The target is a bacterial antibiotic biosynthesis monooxygenase, and the site is a mostly helical surface rich in arginines and acidic residues.

Target sequence: MAFALIARWVARDGEQEAVLAALGALAEPSRAEPGCLQWEAHRDLDDHRAFVLYERYRDREAYEAHLASAHFERYARGDALDRLERRERQMLEPLGL

Starting 63-residue minibinder: SNLTEKERKKIILRAMIAALMRAKERVSEEEVGDEEGRERKRRRIKRLRSMISVLYDMEDALD

The binder's first helix meets target R77, G78 and D82, while its second reaches R74, D79, D82, R83 and the loop residue R12. All structures and outcomes here are computed, and none is confirmed by experiment. Each candidate makes replacements in the reference, the best binder so far.

## Candidate 1

Problem: Binder M21 rests against target R77 and G78, Y56 against R74, and D60 forms a salt bridge with R74. After M21->Y/Y56->E/D60->A, does the binder attach better?

Solution: No, it is predicted to attach far less well. No reliable pose emerges, perhaps because two contacts with target R74 are disturbed together.

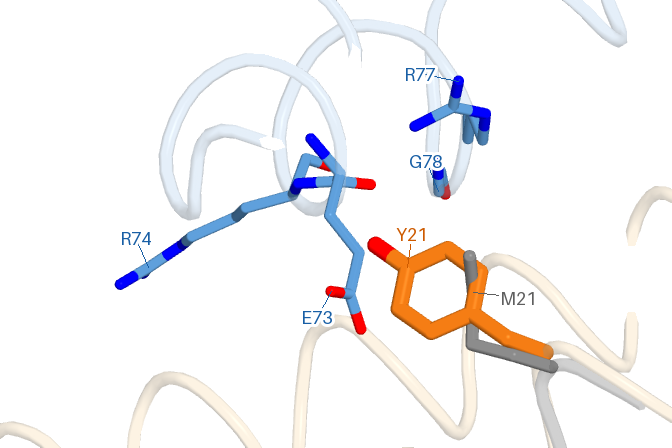
M21->Y overlaid on the reference pose, with the old side chain gray, the new one orange, and target E73, R74, R77 and G78 blue. The close-ups each come from a single predicted structure, whose polar contacts are dashed; the text follows the consensus of the predictions, so the two can differ.

## Candidate 2

Problem: Binder R42 touches target R12, R49 touches D79 and R83, and D57 pairs with R74. Is this binder improved by R42->E/R49->L/D57->W?

Solution: It appears not; predicted binding worsens greatly. The placement is uncertain, but easing repulsion between arginines may not repay the loss of the original contacts.

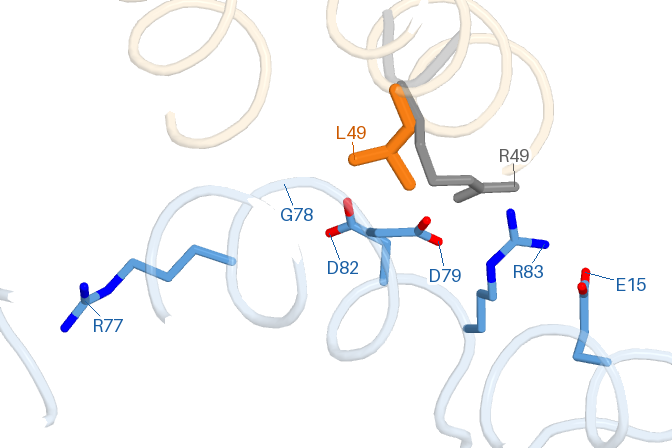
R49->L overlaid on the reference pose near target D79 and R83.

## Candidate 3

Problem: Binder M21 lies against target R77 and G78, and R42 against the similarly charged R12. Does M21->I/R42->Y show enhanced affinity over the reference?

Solution: Yes, predicted affinity is greatly enhanced, and this becomes the reference. I21 keeps methionine's partners and adds target E73, while Y42 lies against R12. Binder E25 gains a salt bridge to R77, and Y56 a hydrogen bond to E73. Snugger packing and relief of repulsion may both contribute, though neither replacement is tested alone.

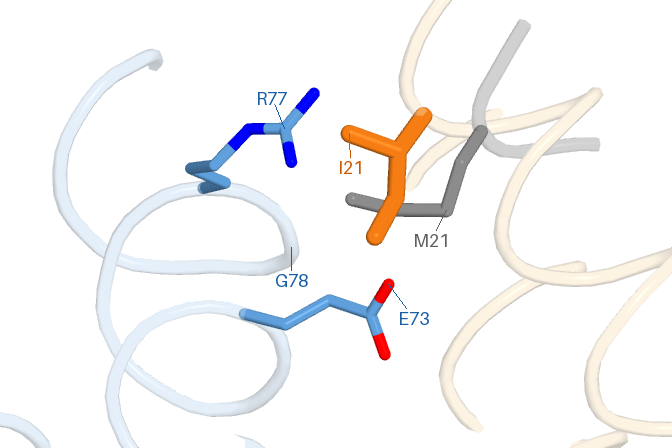
M21->I beside target E73, R77 and G78.

## Candidate 4

Problem: Binder E25 pairs with target R77, and R49 touches D79 and R83, close to R12. Is binding increased, decreased or unchanged by E25->D/R49->E?

Solution: Sharply decreased, in the prediction. The binder adopts another pose, with E49 against target A65 and A68 and D25 lacking a steady partner. Aspartate may be too short to reach R77, and glutamate may be repelled by D79.

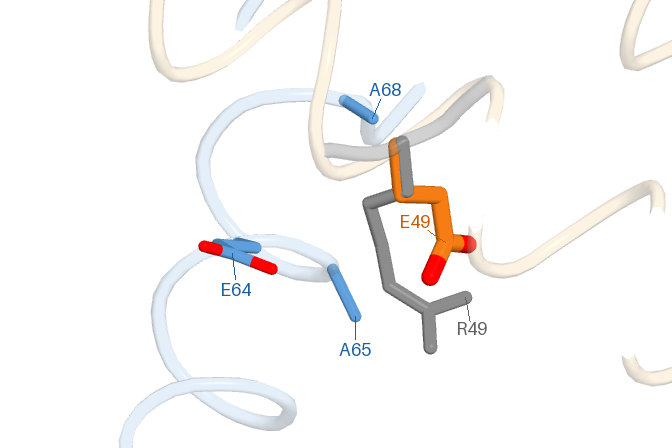
R49->E near target E64, A65 and A68, with the reference overlaid on the candidate's pose.

## Candidate 5

Problem: Binder I17 has no lasting target contact, E25 pairs with R77, and R49 meets D79 and R83. Does I17->Y/E25->D/R49->S gain or lose affinity?

Solution: It loses much of its predicted affinity and has no dependable pose. The shorter side chains at 25 and 49 plausibly cannot reach their partners.

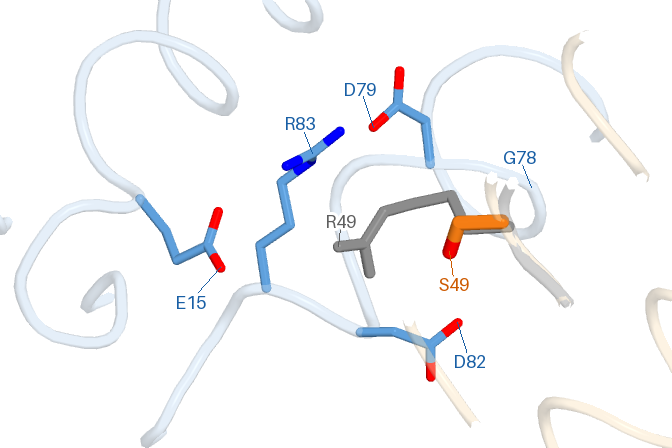
R49->S overlaid on the reference pose near target D79 and R83.

## Candidate 6

Problem: Binder E25 contacts target R77, R49 contacts D79 and R83, and Y56 contacts E73 and R74. Does E25->R/R49->P/Y56->D retain less affinity than the reference?

Solution: Yes, it is predicted to retain far less, and cannot be placed reliably. Proline may disrupt the second helix, while arginine would face the positive R77.

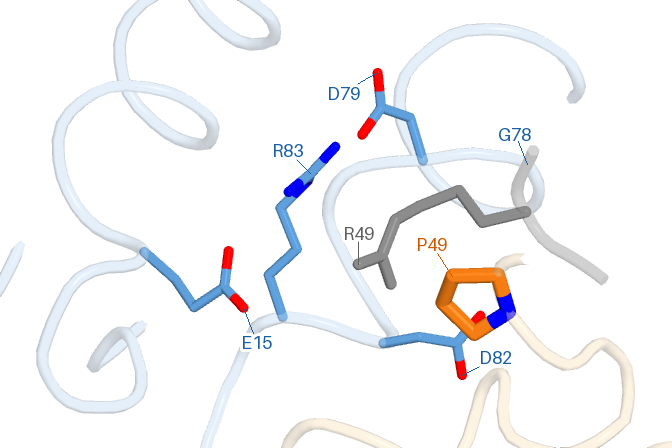
R49->P overlaid on the reference pose near target D79 and R83.

## Candidate 7

Problem: Binder R38, E39 and V54, in the second helix, make no persistent target contact. After R38->E/E39->R/V54->A, does the binder attach better?

Solution: Yes, it is predicted to attach better, and becomes the reference. The new residues also lack steady partners, but binder R49 no longer sits near target R12. An indirect electrostatic benefit is possible, though direct contacts do not explain the gain.

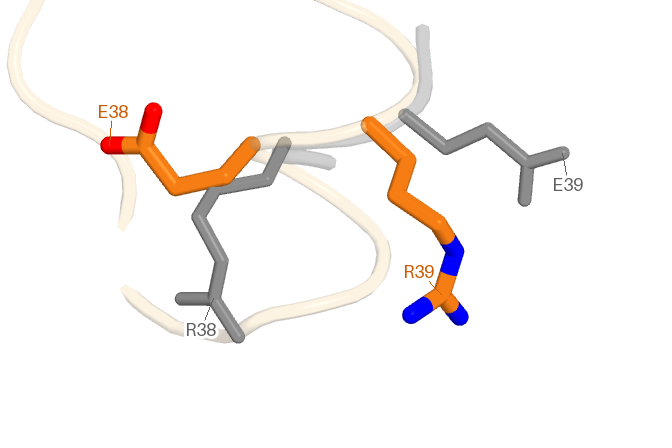
R38->E/E39->R, with no target residue near enough to draw.

## Candidate 8

Problem: Binder S28 grazes target D82. Y42 and Y56 lie against target R12 and R74 and hydrogen-bond to E15 and E73, respectively. Is this binder improved by S28->G/Y42->N/Y56->F?

Solution: It appears not; modelled binding worsens greatly, leaving no trustworthy pose. Losing the ring at 42 or the hydroxyl at 56 could matter, and glycine may loosen the first helix.

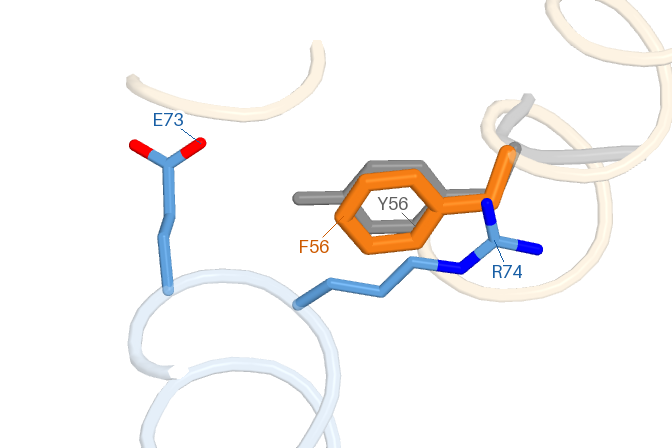
Y56->F overlaid on the reference pose near target E73 and R74.

## Candidate 9

Problem: Binder E5, in the first helix, and L48, in the second, have no regular target partners. Does E5->L/L48->Y show enhanced affinity?

Solution: No, computed affinity is comparable, so the reference stays. Neither new side chain engages the target, which probably explains the tolerance.

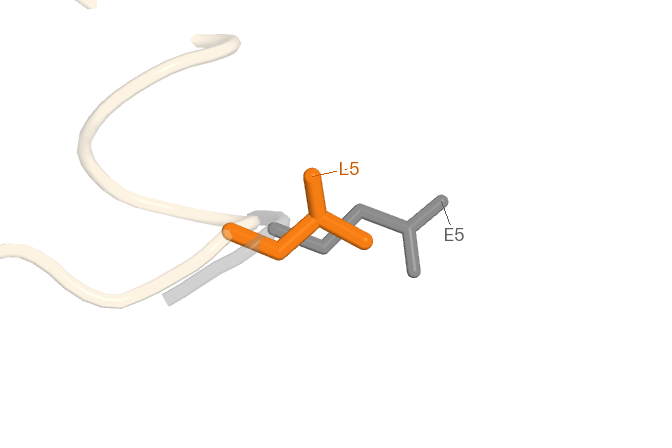
E5->L, with no target residue near enough to draw.

## Candidate 10

Problem: Binder E25 and D60 form salt bridges with target R77 and R74, and Y42 meets R12 and E15. Is binding increased, decreased or unchanged by E25->Y/Y42->E/D60->Y?

Solution: Predicted binding is greatly decreased, and the pose is unresolved. Neutral tyrosines cannot preserve the salt bridges, and E42 may repel target E15.

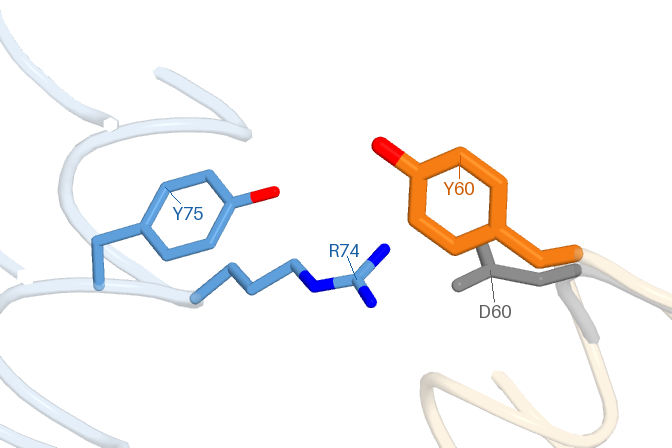
D60->Y overlaid on the reference pose near target R74 and Y75.

## Candidate 11

Problem: Binder R49 now pairs with target E15 while touching D79 and R83, and D60 pairs with R74. Does R49->Y/D60->Q gain or lose affinity?

Solution: It loses heavily in predicted affinity, with no convincing placement. Both replacements remove a charge, so forfeited salt bridges are a likely cause.

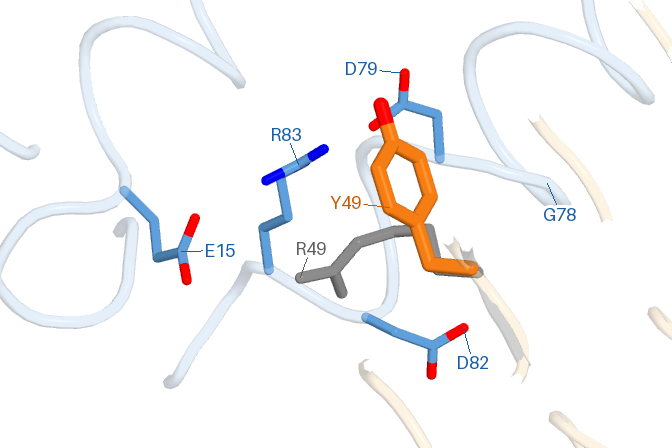
R49->Y overlaid on the reference pose near target E15, D79 and R83.

## Candidate 12

Problem: Binder I21 nestles against target E73, R77 and G78, S28 brushes D82, and R40 has no steady partner. Does I21->M/S28->F/R40->E retain less affinity?

Solution: Yes, it is expected to retain much less. M21 keeps the same partners and F28 meets D82, but binder K24 loses its contact with G78, and Y56 its hydrogen bond to E73. The new side chains may unsettle how the helices sit.

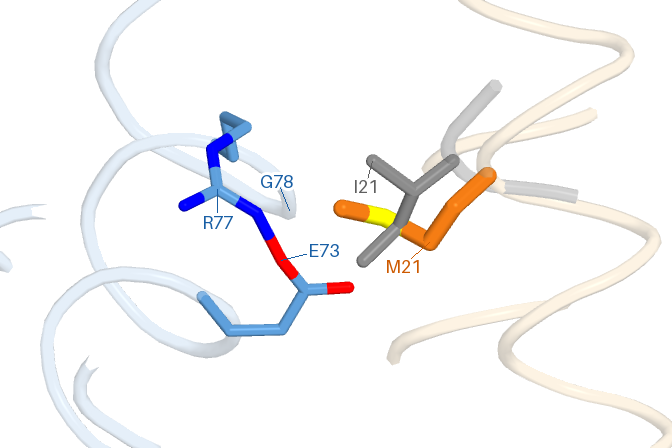
I21->M beside target E73, R77 and G78.

## Candidate 13

Problem: Binder Y42 engages target R12 and E15, and Y56 engages E73 and R74. After Y42->F/Y56->R, does the binder attach better?

Solution: No, modelled attachment is far weaker, without a credible pose. Phenylalanine lacks the hydroxyl that bonds to E15, and arginine may be repelled by target R74.

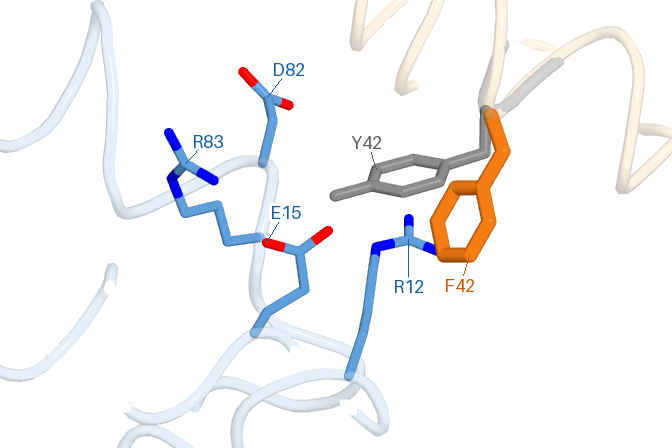
Y42->F overlaid on the reference pose near target R12 and E15.

## Candidate 14

Problem: Binder I21 touches target E73, R77 and G78, while Y42 touches R12 and hydrogen-bonds to E15. Is this binder improved by I21->M/Y42->W?

Solution: It appears not; predicted binding worsens sharply. M21 keeps its neighbours, and W42 spreads across target R12, E15, D82 and R83 without the hydrogen bond. Binder E25 and R49 lose their salt bridges, and K24 its contact with G78. The larger ring may crowd R49 away from E15.

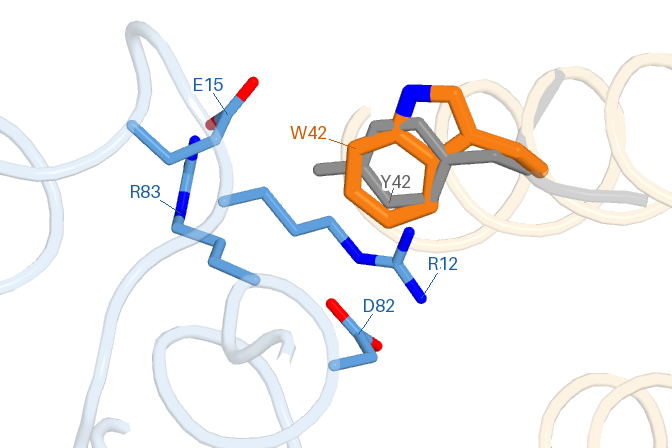
Y42->W beside target R12, E15, D82 and R83.

## Candidate 15

Problem: Binder I21 sits against target E73, R77 and G78, and E25 pairs with R77. Does I21->S/E25->R show enhanced affinity?

Solution: No, predicted affinity is diminished. S21 only skims E73, and R25 finds no lasting partner. Binder K24 leaves G78, R49 loses its salt bridge to E15, and Y56 its hydrogen bond to E73. Serine is probably too small, and arginine poorly matched to R77.

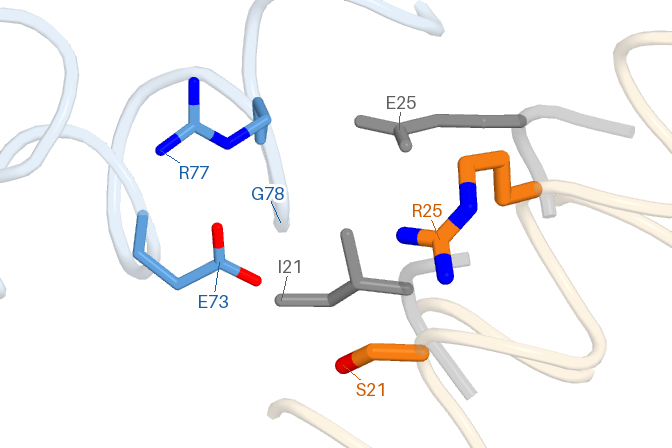
I21->S/E25->R beside target E73, R77 and G78.

## Candidate 16

Problem: Binder I45 touches target D82, R49 meets E15, D79 and R83, and Y56 meets E73 and R74. Is binding increased, decreased or unchanged by I45->Y/R49->H/Y56->W?

Solution: Computed binding is greatly decreased, and the placement is doubtful. The larger side chains may crowd the interface, while histidine lacks arginine's reach and dependable charge.

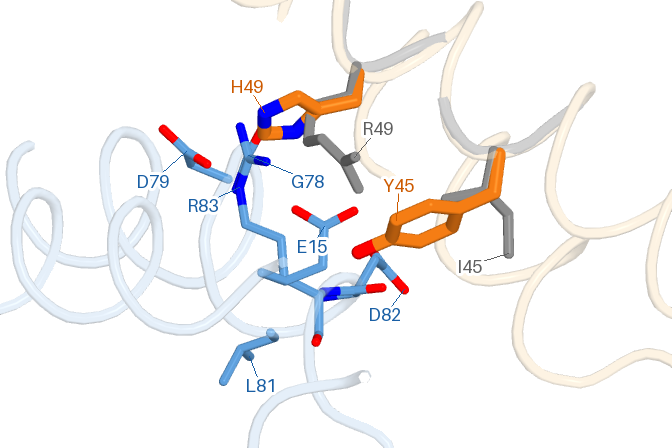
I45->Y/R49->H overlaid on the reference pose near target E15, D79, D82 and R83.

## Candidate 17

Problem: Binder E5 has no steady partner, I21 contacts target E73, R77 and G78, and S28 just reaches D82. Does E5->L/I21->M/S28->F gain or lose affinity?

Solution: It loses predicted affinity. M21 keeps the same neighbours, and L5 and F28 make no lasting contact. Binder E25 loses its salt bridge to R77, and Y56 its hydrogen bond to E73. Every return to methionine fares worse, suggesting that isoleucine seats the helix better, although other replacements always accompany it.

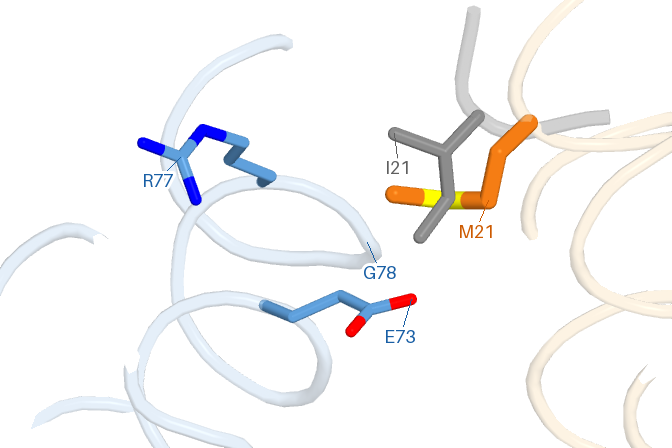
I21->M beside target E73, R77 and G78.

## What the target wants

The best design is candidate 7, which carries M21->I/R38->E/E39->R/R42->Y/V54->A. It is predicted to bind far better than the starting binder, with a confidently modelled interface.

Final sequence: SNLTEKERKKIILRAMIAALIRAKERVSEEEVGDEEGERRKYRRIKRLRSMISALYDMEDALD

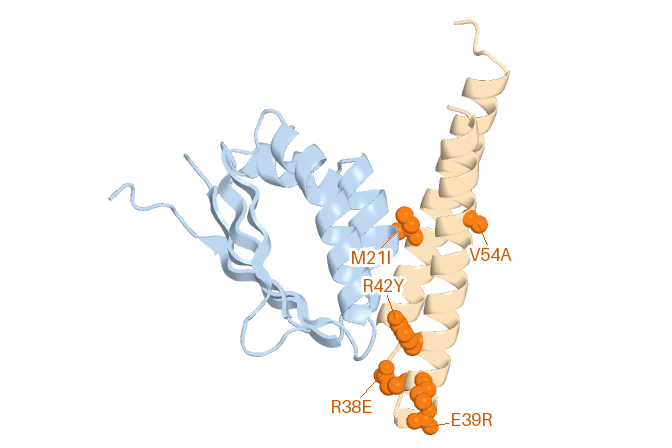
The whole final complex, with the target pale blue, the binder pale orange and side chains that differ from the start as orange spheres.

On the binder's first helix, the predictions favor a branched hydrophobic residue at 21 against target E73, R77 and G78, and an acid with glutamate's reach at 25 for R77. Binder K24, never varied, pairs with target D82 and hydrogen-bonds to the backbone of R77.

On the second helix, they favor tyrosines at 42 and 56, each resting against a target arginine while hydrogen-bonding to a glutamate. Binder I45 covers target D82, R49 pairs with E15 despite the nearby positive R83, and D60 pairs with R74.

The predictions argue against shortening, neutralizing or reversing the salt-bridging side chains, exchanging the tyrosines even for other aromatics, adding bulk at 28 or 45, and putting proline in a helix. Because every candidate combines replacements, these preferences for individual positions remain inferences.